# Editing a minibinder against a DUF192 domain-containing protein

The target, a DUF192 domain-containing protein from a Syntrophomonadaceae bacterium: MKSRHYAAISSKNINIGDRIATAGKFWDRFRGLLGRPGLEEGEGLLISPCWSIHCFGMKFAIDAIFLDEDFRVVSIHPDMKPGAMASNRKARCVLELKAGEAARHNIQVGEPLIIEPSTR

The starting binder, 79 residues long: DEEAEELRRLIAEVAGENGGYDADEVYYLLFERRDDGTFELLVPEPVSEEEAKRVASRFKEENPDDGLNNLIVIPVKKQ

Predicted structure:
Amino acid sequence: MKSRHYAAISSKNINIGDRIATAGKFWDRFRGLLGRPGLEEGEGLLISPCWSIHCFGMKFAIDAIFLDEDFRVVSIHPDMKPGAMASNRKARCVLELKAGEAARHNIQVGEPLIIEPSTR
Amino acid sequence: DEEAEELRRLIAEVAGENGGYDADEVYYLLFERRDDGTFELLVPEPVSEEEAKRVASRFKEENPDDGLNNLIVIPVKKQ
């Protein structure tokens, strides 16, 4: 809520989301998801540094996109339901989006994502 | 998957089924994920957010290479 730092993320010159929370303390980010009914289009979280996530305590599914230090996609975990876990030690950060967004934007393993500061 | 199923079992053993409750009543279990895919419980019972933050800070200091990546924080209702 008072977090304050957002990014815009794009691939192939197409915007994937412009309300991607990128900063804040671990606990603020963690609590931000626990009570929510879901993520909205254009919304997401970029967790860095990170190579492992879980969905225990969540009430909705997400798409998790694992990125290396150059923001290239190393794995995609679509439709991670509450209680799911995923890890990829090659990752250095994880992008979490509304479930279905990875497929909707045709995000592929190996492609680079562009991360920019958001005006919002 | 096998890791998630094992963790789900351990959560149920210590705290019962993890249900959705009022945020004011949320407590936490903290596990360390071990290299062999097992989990070690770091607190004997569900703890407050304040206590969980202290455990997490200590864990990060003790694990400089992986930071918090092997710390598993599970929201539960205290019972």

The site on the target is rich in aromatic side chains. A helix presents target F26, W27, F30 and R31 to the binder's second helix and nearby strands. Target W51, S52 and H54 offer packing and hydrogen bonds, largely to a binder loop and the third strand that follows it. Target F56 and M85 form a hydrophobic surface under the binder's first helix.

All structures and binding outcomes here are computational predictions, not measurements. Each variant is made from the running best, initially the starting binder, and compared with it.

## 1. R8I/F39L

With R8I/F39L, interaction with the target is predicted to be strongly disfavoured. Binder R8, in the first helix, lies against target F56 and hydrogen-bonds to the backbone of target G83, while binder F39, in the second strand, meets target M85. Isoleucine cannot make that hydrogen bond, and leucine offers less surface than phenylalanine. Either loss could matter, but the variant cannot be placed reliably on the target, so its new contacts are unknown.

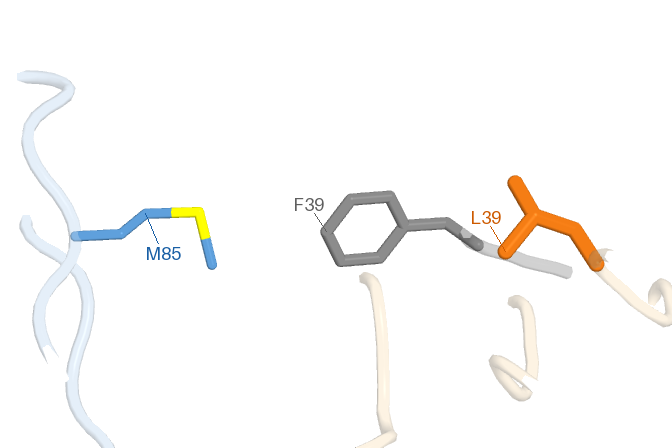
F39L is overlaid on the earlier pose near target M85, with the old side chain gray, the new one orange and the target blue. In every panel, a dashed line is a polar contact in that particular model; a bond that most other predictions lack is treated as absent in the text.

## 2. E3I/K53N

The computed binding outlook for E3I/K53N is negative. Binder E3, in the first helix, only grazes target M85, whereas binder K53, in the second, rests on target W27. Lysine has a long hydrocarbon stem that can cover an aromatic ring, and asparagine may be too short to replace it. The modelled complex is too uncertain to confirm this.

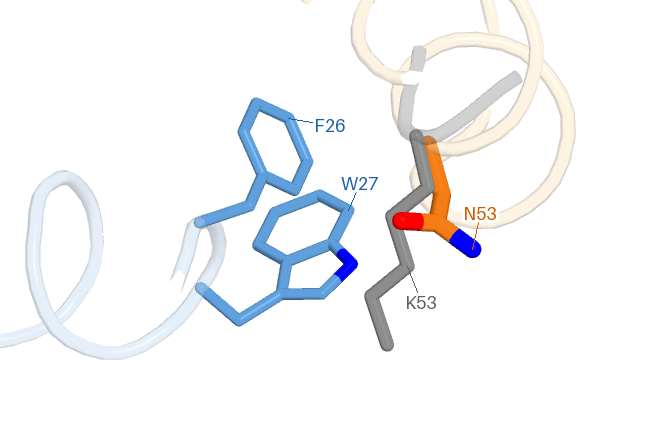
K53N is shown beside target F26 and W27.

## 3. N18Q/P75V

Swapping in N18Q/P75V is expected to leave a weaker binder. The binder's loop residue N18 has no stable partner, but P75, in its third strand, nestles among target F30, L34, F56 and G57. Valine is also hydrophobic, yet lacks the ring that restrains proline's backbone. No dependable binding geometry emerges, so a loss of local shape is only a plausible explanation.

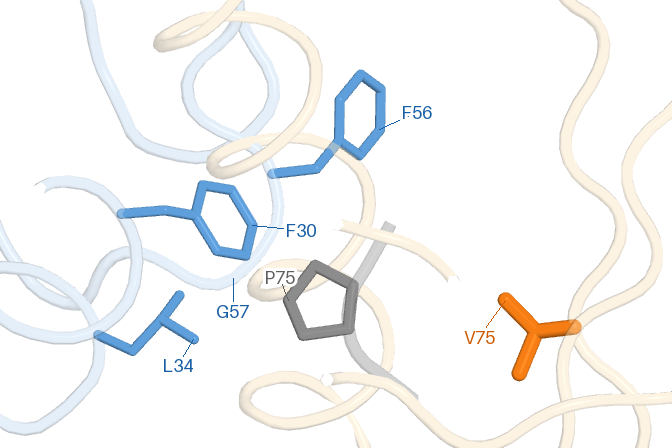
P75V is superimposed on the earlier pose among target F30, L34, F56 and G57.

## 4. Y28F/N70D

The Y28F/N70D variant is predicted to bind the target worse. Binder Y28, in the first strand, contacts target W27 and F30, and the binder's loop residue N70 contacts target W51. Both edits nearly preserve shape, but one removes a hydroxyl and the other adds a negative charge beside an aromatic ring. The variant's placement is unresolved, and the two effects cannot be separated.

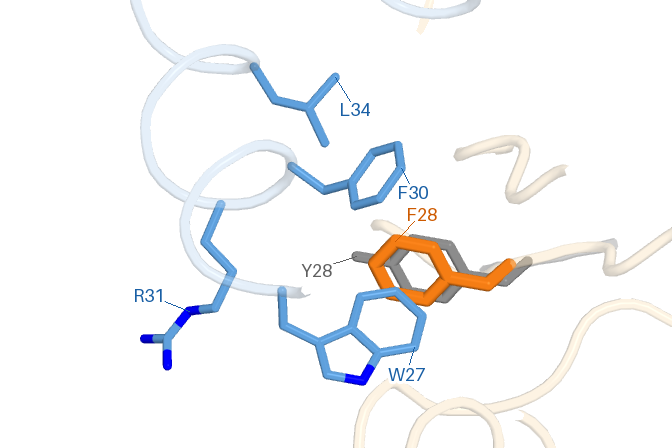
Y28F appears with target W27, F30, R31 and L34.

## 5. E3Q/R8Y

E3Q/R8Y is a probable impairment to modelled binding. Both edits remove charges from the binder's first helix, at the peripheral E3 and at R8, which reaches target F56 and G83. Tyrosine could in principle stack on phenylalanine, but its rigid ring may not follow the path of a flexible arginine. There is no trustworthy complex in which to check.

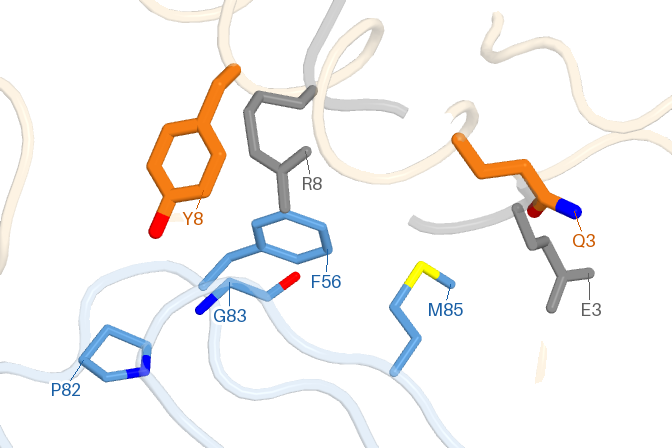
R8Y and E3Q are drawn with target F56, P82, G83 and M85.

## 6. E3T/A56V

Under E3T/A56V, the computed interaction is heavily disfavoured, and the binder finds no clear position. Neither original residue does much at the interface: binder E3 brushes target M85, and binder A56, in the second helix, brushes target W27. Those contacts do not explain so large a drop. Threonine and valine both branch at the beta carbon, which may unsettle the helices.

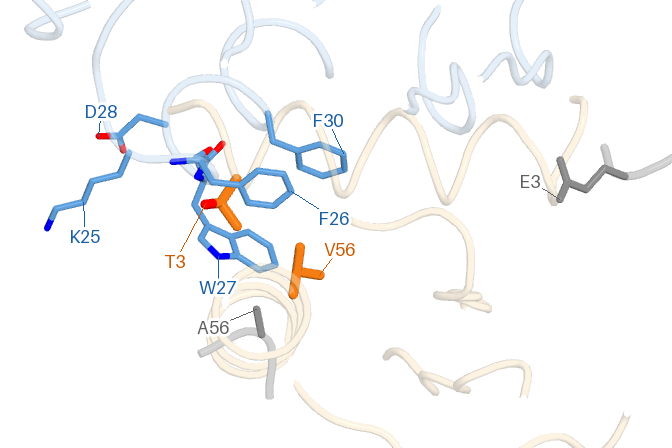
The A56V/E3T variant is laid over the earlier pose near target F26, W27 and F30.

## 7. Y28D/K53L

For Y28D/K53L, the predicted binding outlook is strongly negative. Binder Y28 and K53 both lean on target W27, and Y28 also touches target F30. Aspartate replaces a broad ring with a small charged group that is costly to bury among aromatics. That is a reasonable suspect, although the new contacts cannot be read and K53L may contribute.

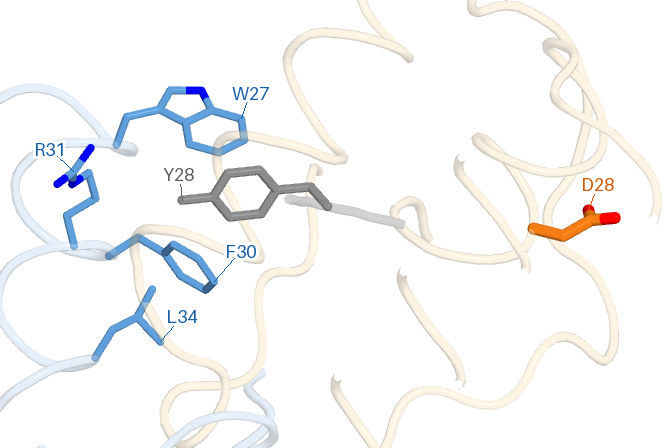
Y28D is placed on the earlier pose beside target W27, F30, R31 and L34.

## 8. A23P/K53V

Introducing A23P/K53V is expected to give a much weaker binder, and its orientation on the target is uncertain. Binder A23 sits in a loop at the fringe of target R31, where proline would restrict the backbone. Valine shortens the binder side chain that covers target W27. Asparagine, leucine and valine at position 53 have all accompanied losses, which hints that lysine's reach matters, though none comes alone.

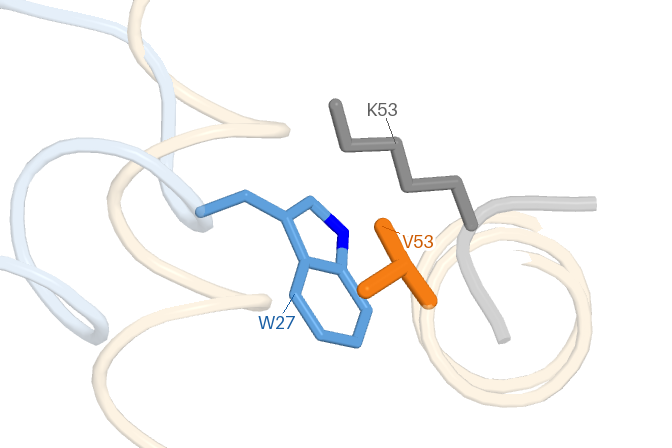
K53V is overlaid on the earlier pose next to target W27.

## 9. G20A/I72F

The G20A/I72F variant is predicted to bind far better. In the binder's third strand, I72 scarcely reaches target H54 and M85, whereas F72 packs against both. An aromatic ring suits histidine and methionine neighbours and probably fills spare room. In a binder loop, A20 gains a contact with target K59 that glycine lacked. Either edit, or both, may drive the gain.

The wider interface also shifts. Binder E49, A56 and L68 gain packing on target W27, F26 and R29, respectively, while binder L7, V73 and P75 lose it on target M85, F26 and F30. Both edits are carried forward in the new running best.

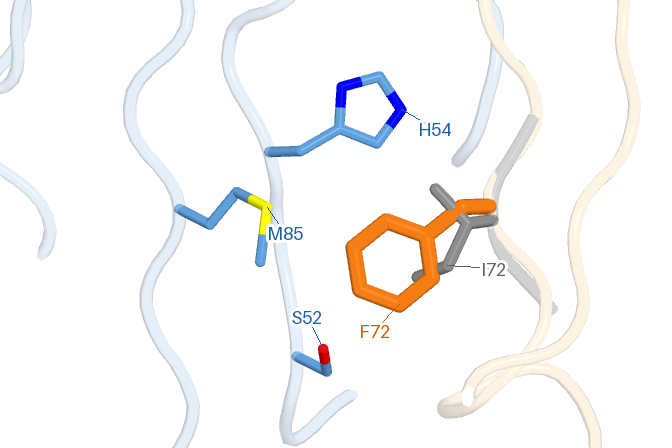
I72F is shown with target S52, H54 and M85.

## 10. L7E/I11L

L7E/I11L is computed to be a severe impairment. Binder L7 and I11, one turn apart on the first helix, both press on target F56. Glutamate puts a charge into that oily contact, while leucine changes its shape. Burying the charge seems the likelier problem, but without a reliable bound structure this remains an inference.

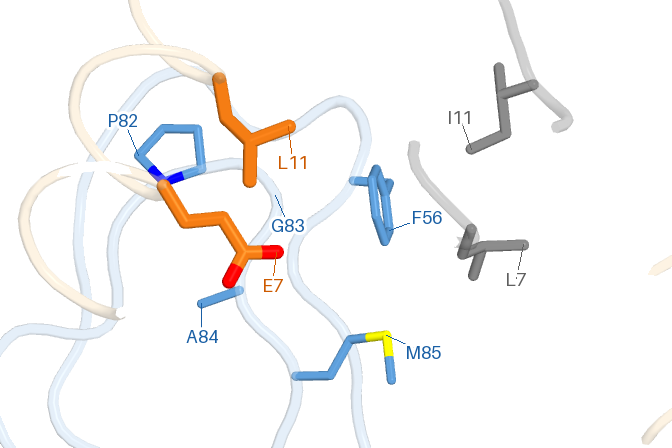
L7E and I11L are superimposed on the earlier pose near target F56, G83 and M85.

## 11. L7F/A56W

With L7F/A56W, binding is predicted to be strongly disfavoured. In the running best, binder L7 already meets target F56, and binder A56 meets target F26. Aromatic partners may look attractive for these rings, but larger side chains need room, especially tryptophan in place of alanine. Crowding could explain why no convincing complex forms in the prediction.

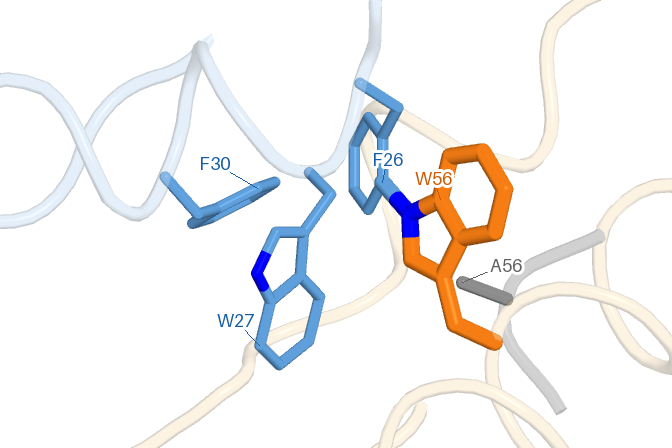
A56W appears beside target F26, W27 and F30.

## 12. E3L/N69T

The modelled binding outlook for E3L/N69T is very poor. Binder E3 remains marginal, but the binder's loop residue N69 hydrogen-bonds to target R29 and to the backbone of target W51 and S52, while packing along target C50 to S52. Threonine is shorter and lacks the amide that both donates and accepts hydrogen bonds. It probably cannot sustain this network, though its own contacts are undetermined.

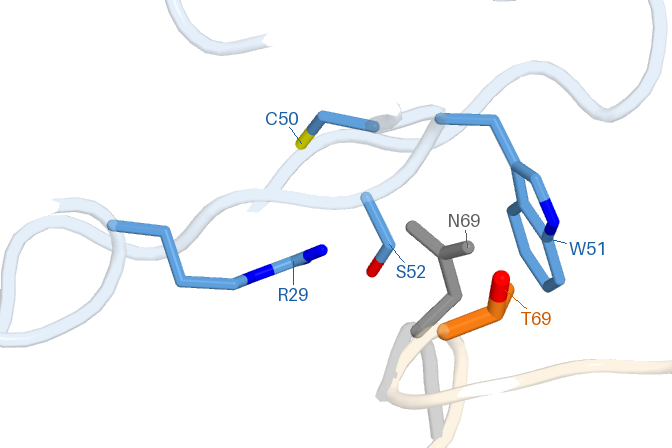
N69T is laid over the earlier pose among target R29, C50, W51 and S52.

## 13. S57G/L71M

Swapping in S57G/L71M is predicted to weaken the binder. Binder position 57, in the second helix, skims target F26 before and after, and position 71, in the third strand, keeps its contact with target F30. Binder R8 and E49 even gain hydrogen bonds to target G83 and W27, respectively. The contacts therefore do not explain the loss; the added flexibility of glycine and methionine might.

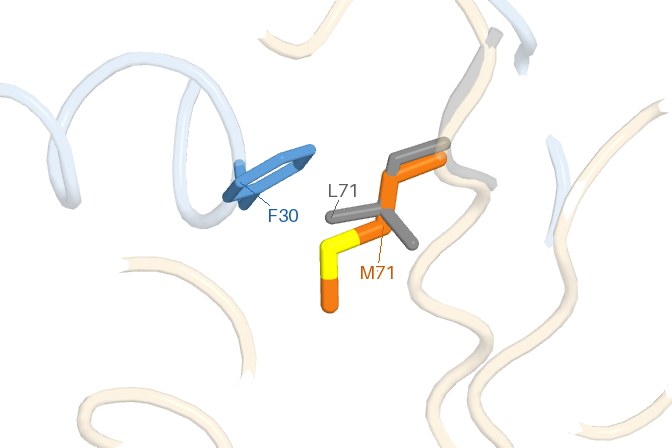
L71M is drawn next to target F30.

## 14. R33N/E49T

The R33N/E49T variant is expected to bind far worse. Binder R33, in the first strand, hydrogen-bonds to target S52. Binder E49, in the second helix, lies on target W27 and forms a salt bridge with target R31. Both replacements are shorter and neutral, so the charge pairing is impossible and the hydrogen bond may be out of reach. The new arrangement is too uncertain to inspect.

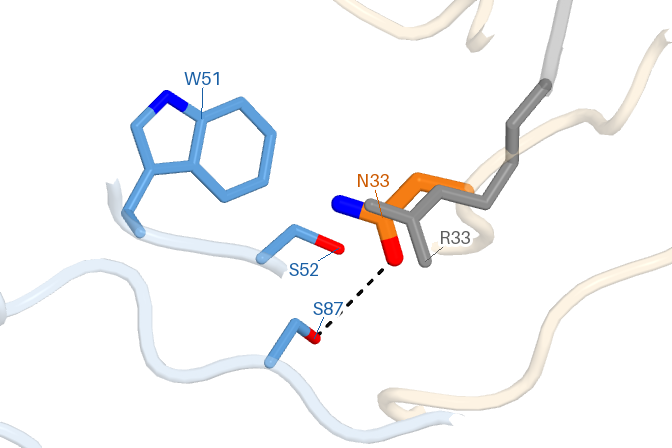
R33N is shown near target W51, S52 and S87.

## 15. A20V/A52I

A20V/A52I is a probable impairment to predicted binding. Valine at binder position 20 loses alanine's contact with target K59. In the second helix, binder I52 touches target F26 as well as W27, where alanine touched only W27. Binder K53 also gains target F26 and binder R8 bonds to target G83, but binder V73 loses target W27. Extra bulk may be displacing useful packing even as it adds contacts.

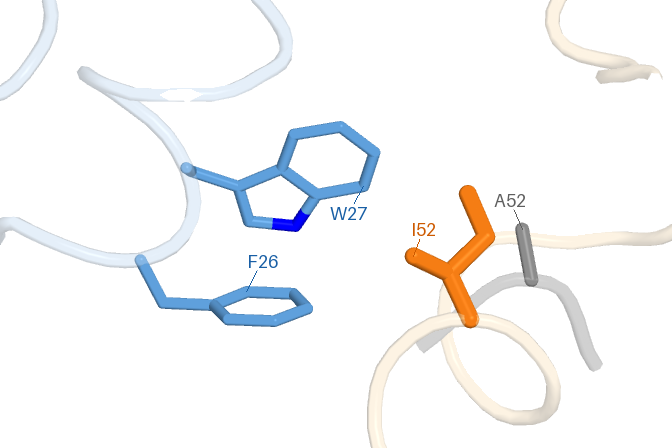
A52I appears with target F26 and W27.

## 16. A52L/K53Y

Under A52L/K53Y, the modelled interaction is heavily disfavoured. These neighbours on the binder's second helix both sit against target W27, and both become bulkier. The variant has no well-defined placement, but overcrowding around the tryptophan would fit this result and the loss that accompanies A52I.

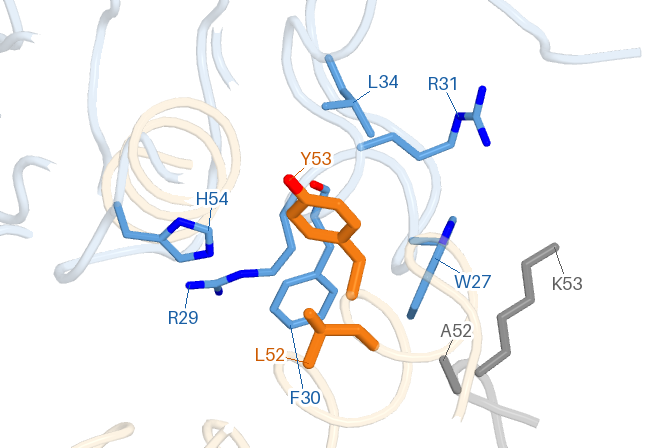
K53Y and A52L are overlaid on the earlier pose near target W27, F30 and R31.

## 17. R33A/A56G

The predicted binding outlook for R33A/A56G is strongly negative. Alanine at binder position 33 loses the hydrogen bond to target S52, and glycine at binder position 56 hardly reaches target F26. A new hydrogen bond from binder E49 to target W27 does not compensate. Glycine, valine and tryptophan at position 56 all appear in much poorer variants, suggesting that alanine balances size with helix stability.

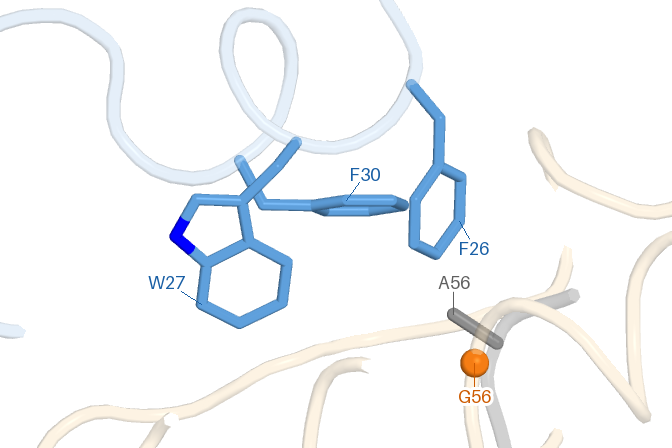
A56G is drawn beside target F26, W27 and F30.

## 18. A20G/F72W

Introducing A20G/F72W is expected to leave a much weaker binder. Binder G20 gives up target K59 and only grazes target G57 and M58. Binder W72 keeps target H54 and M85 and adds I53, while binder L7, R8 and E49 also gain contacts. However, binder R33 and N69 each lose a hydrogen bond to target S52. The larger ring may disturb that polar network, but its effect cannot be separated from the return to glycine.

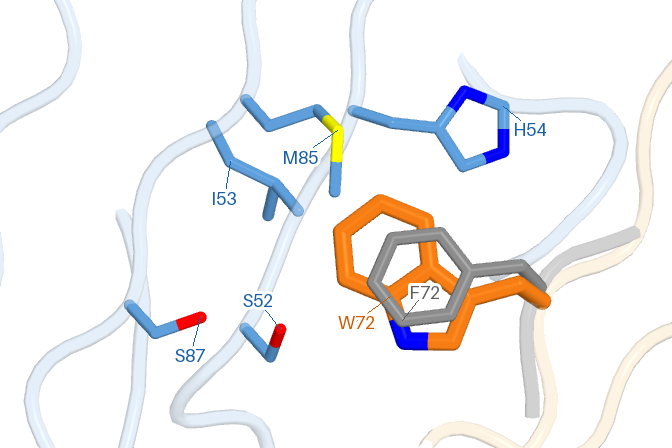
F72W is shown among target S52, I53, H54, M85 and S87.

## 19. R8K/Y27D

The R8K/Y27D variant is predicted to bind far better. In the running best, binder R8 only brushes target F56, whereas K8 packs against target F56 and G83. Unlike isoleucine or tyrosine, lysine keeps a long, flexible, positive side chain, and its smaller tip may fit more easily than arginine's. Binder L7 regains target M85, and binder N18 now meets target F56 and hydrogen-bonds to the backbone of target G57.

Binder position 27, in the first strand, has no stable target contact as either tyrosine or aspartate. It could still act indirectly, so R8K cannot take sole credit. Both edits are carried forward.

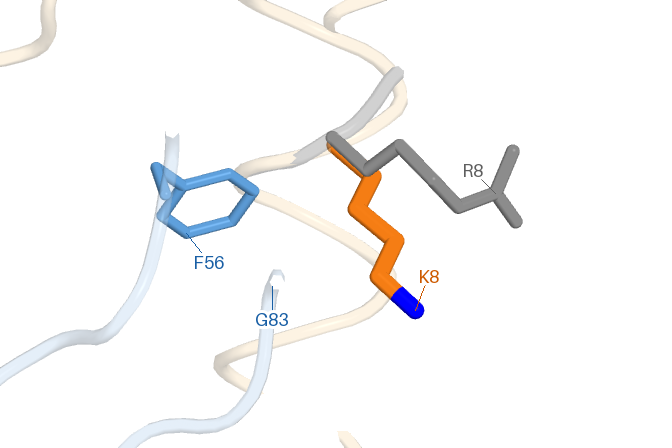
R8K appears beside target F56 and G83.

## The final design and what the target favours

The best design overall carries R8K/G20A/Y27D/I72F. It is predicted to bind far better than the start, and its interface is modelled with confidence.

Its sequence: DEEAEELKRLIAEVAGENGAYDADEVDYLLFERRDDGTFELLVPEPVSEEEAKRVASRFKEENPDDGLNNLFVIPVKKQ

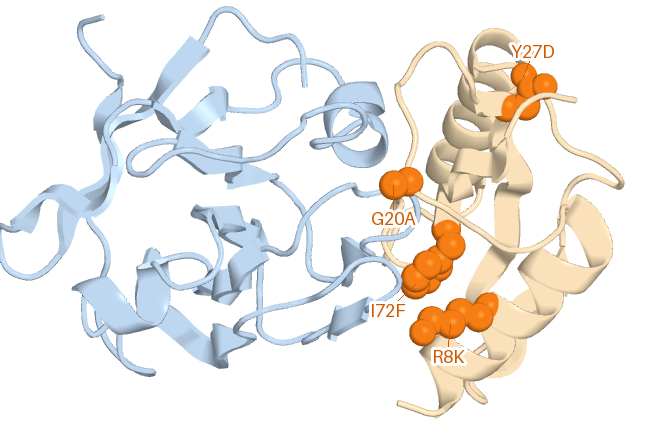
The final complex shows the target in pale blue and the binder in pale orange, with the R8K/G20A/Y27D/I72F side chains as orange spheres.

Because every variant combines two edits, preferences at single positions are inferences. Around target H54, F56 and M85, the predictions favour fitted hydrophobic packing: phenylalanine at binder position 72, supported by L7, I11, I74 and P75, with a flexible lysine at 8. Near target K59, they favour alanine at binder position 20, close to the salt bridge made by binder D22.

Against the target's aromatic helix, they favour small alanines at binder positions 52 and 56, tyrosine at 28, a long lysine at 53, and glutamate at 49 to pair with target R31. Around target S52, they favour keeping the hydrogen bonds of binder R33 and N69.

The changes to avoid, according to these predictions, are acidic groups in aromatic contacts, extra bulk where packing is already close, glycine or beta-branched replacements in the second helix, and shortening of the polar side chains that reach the target.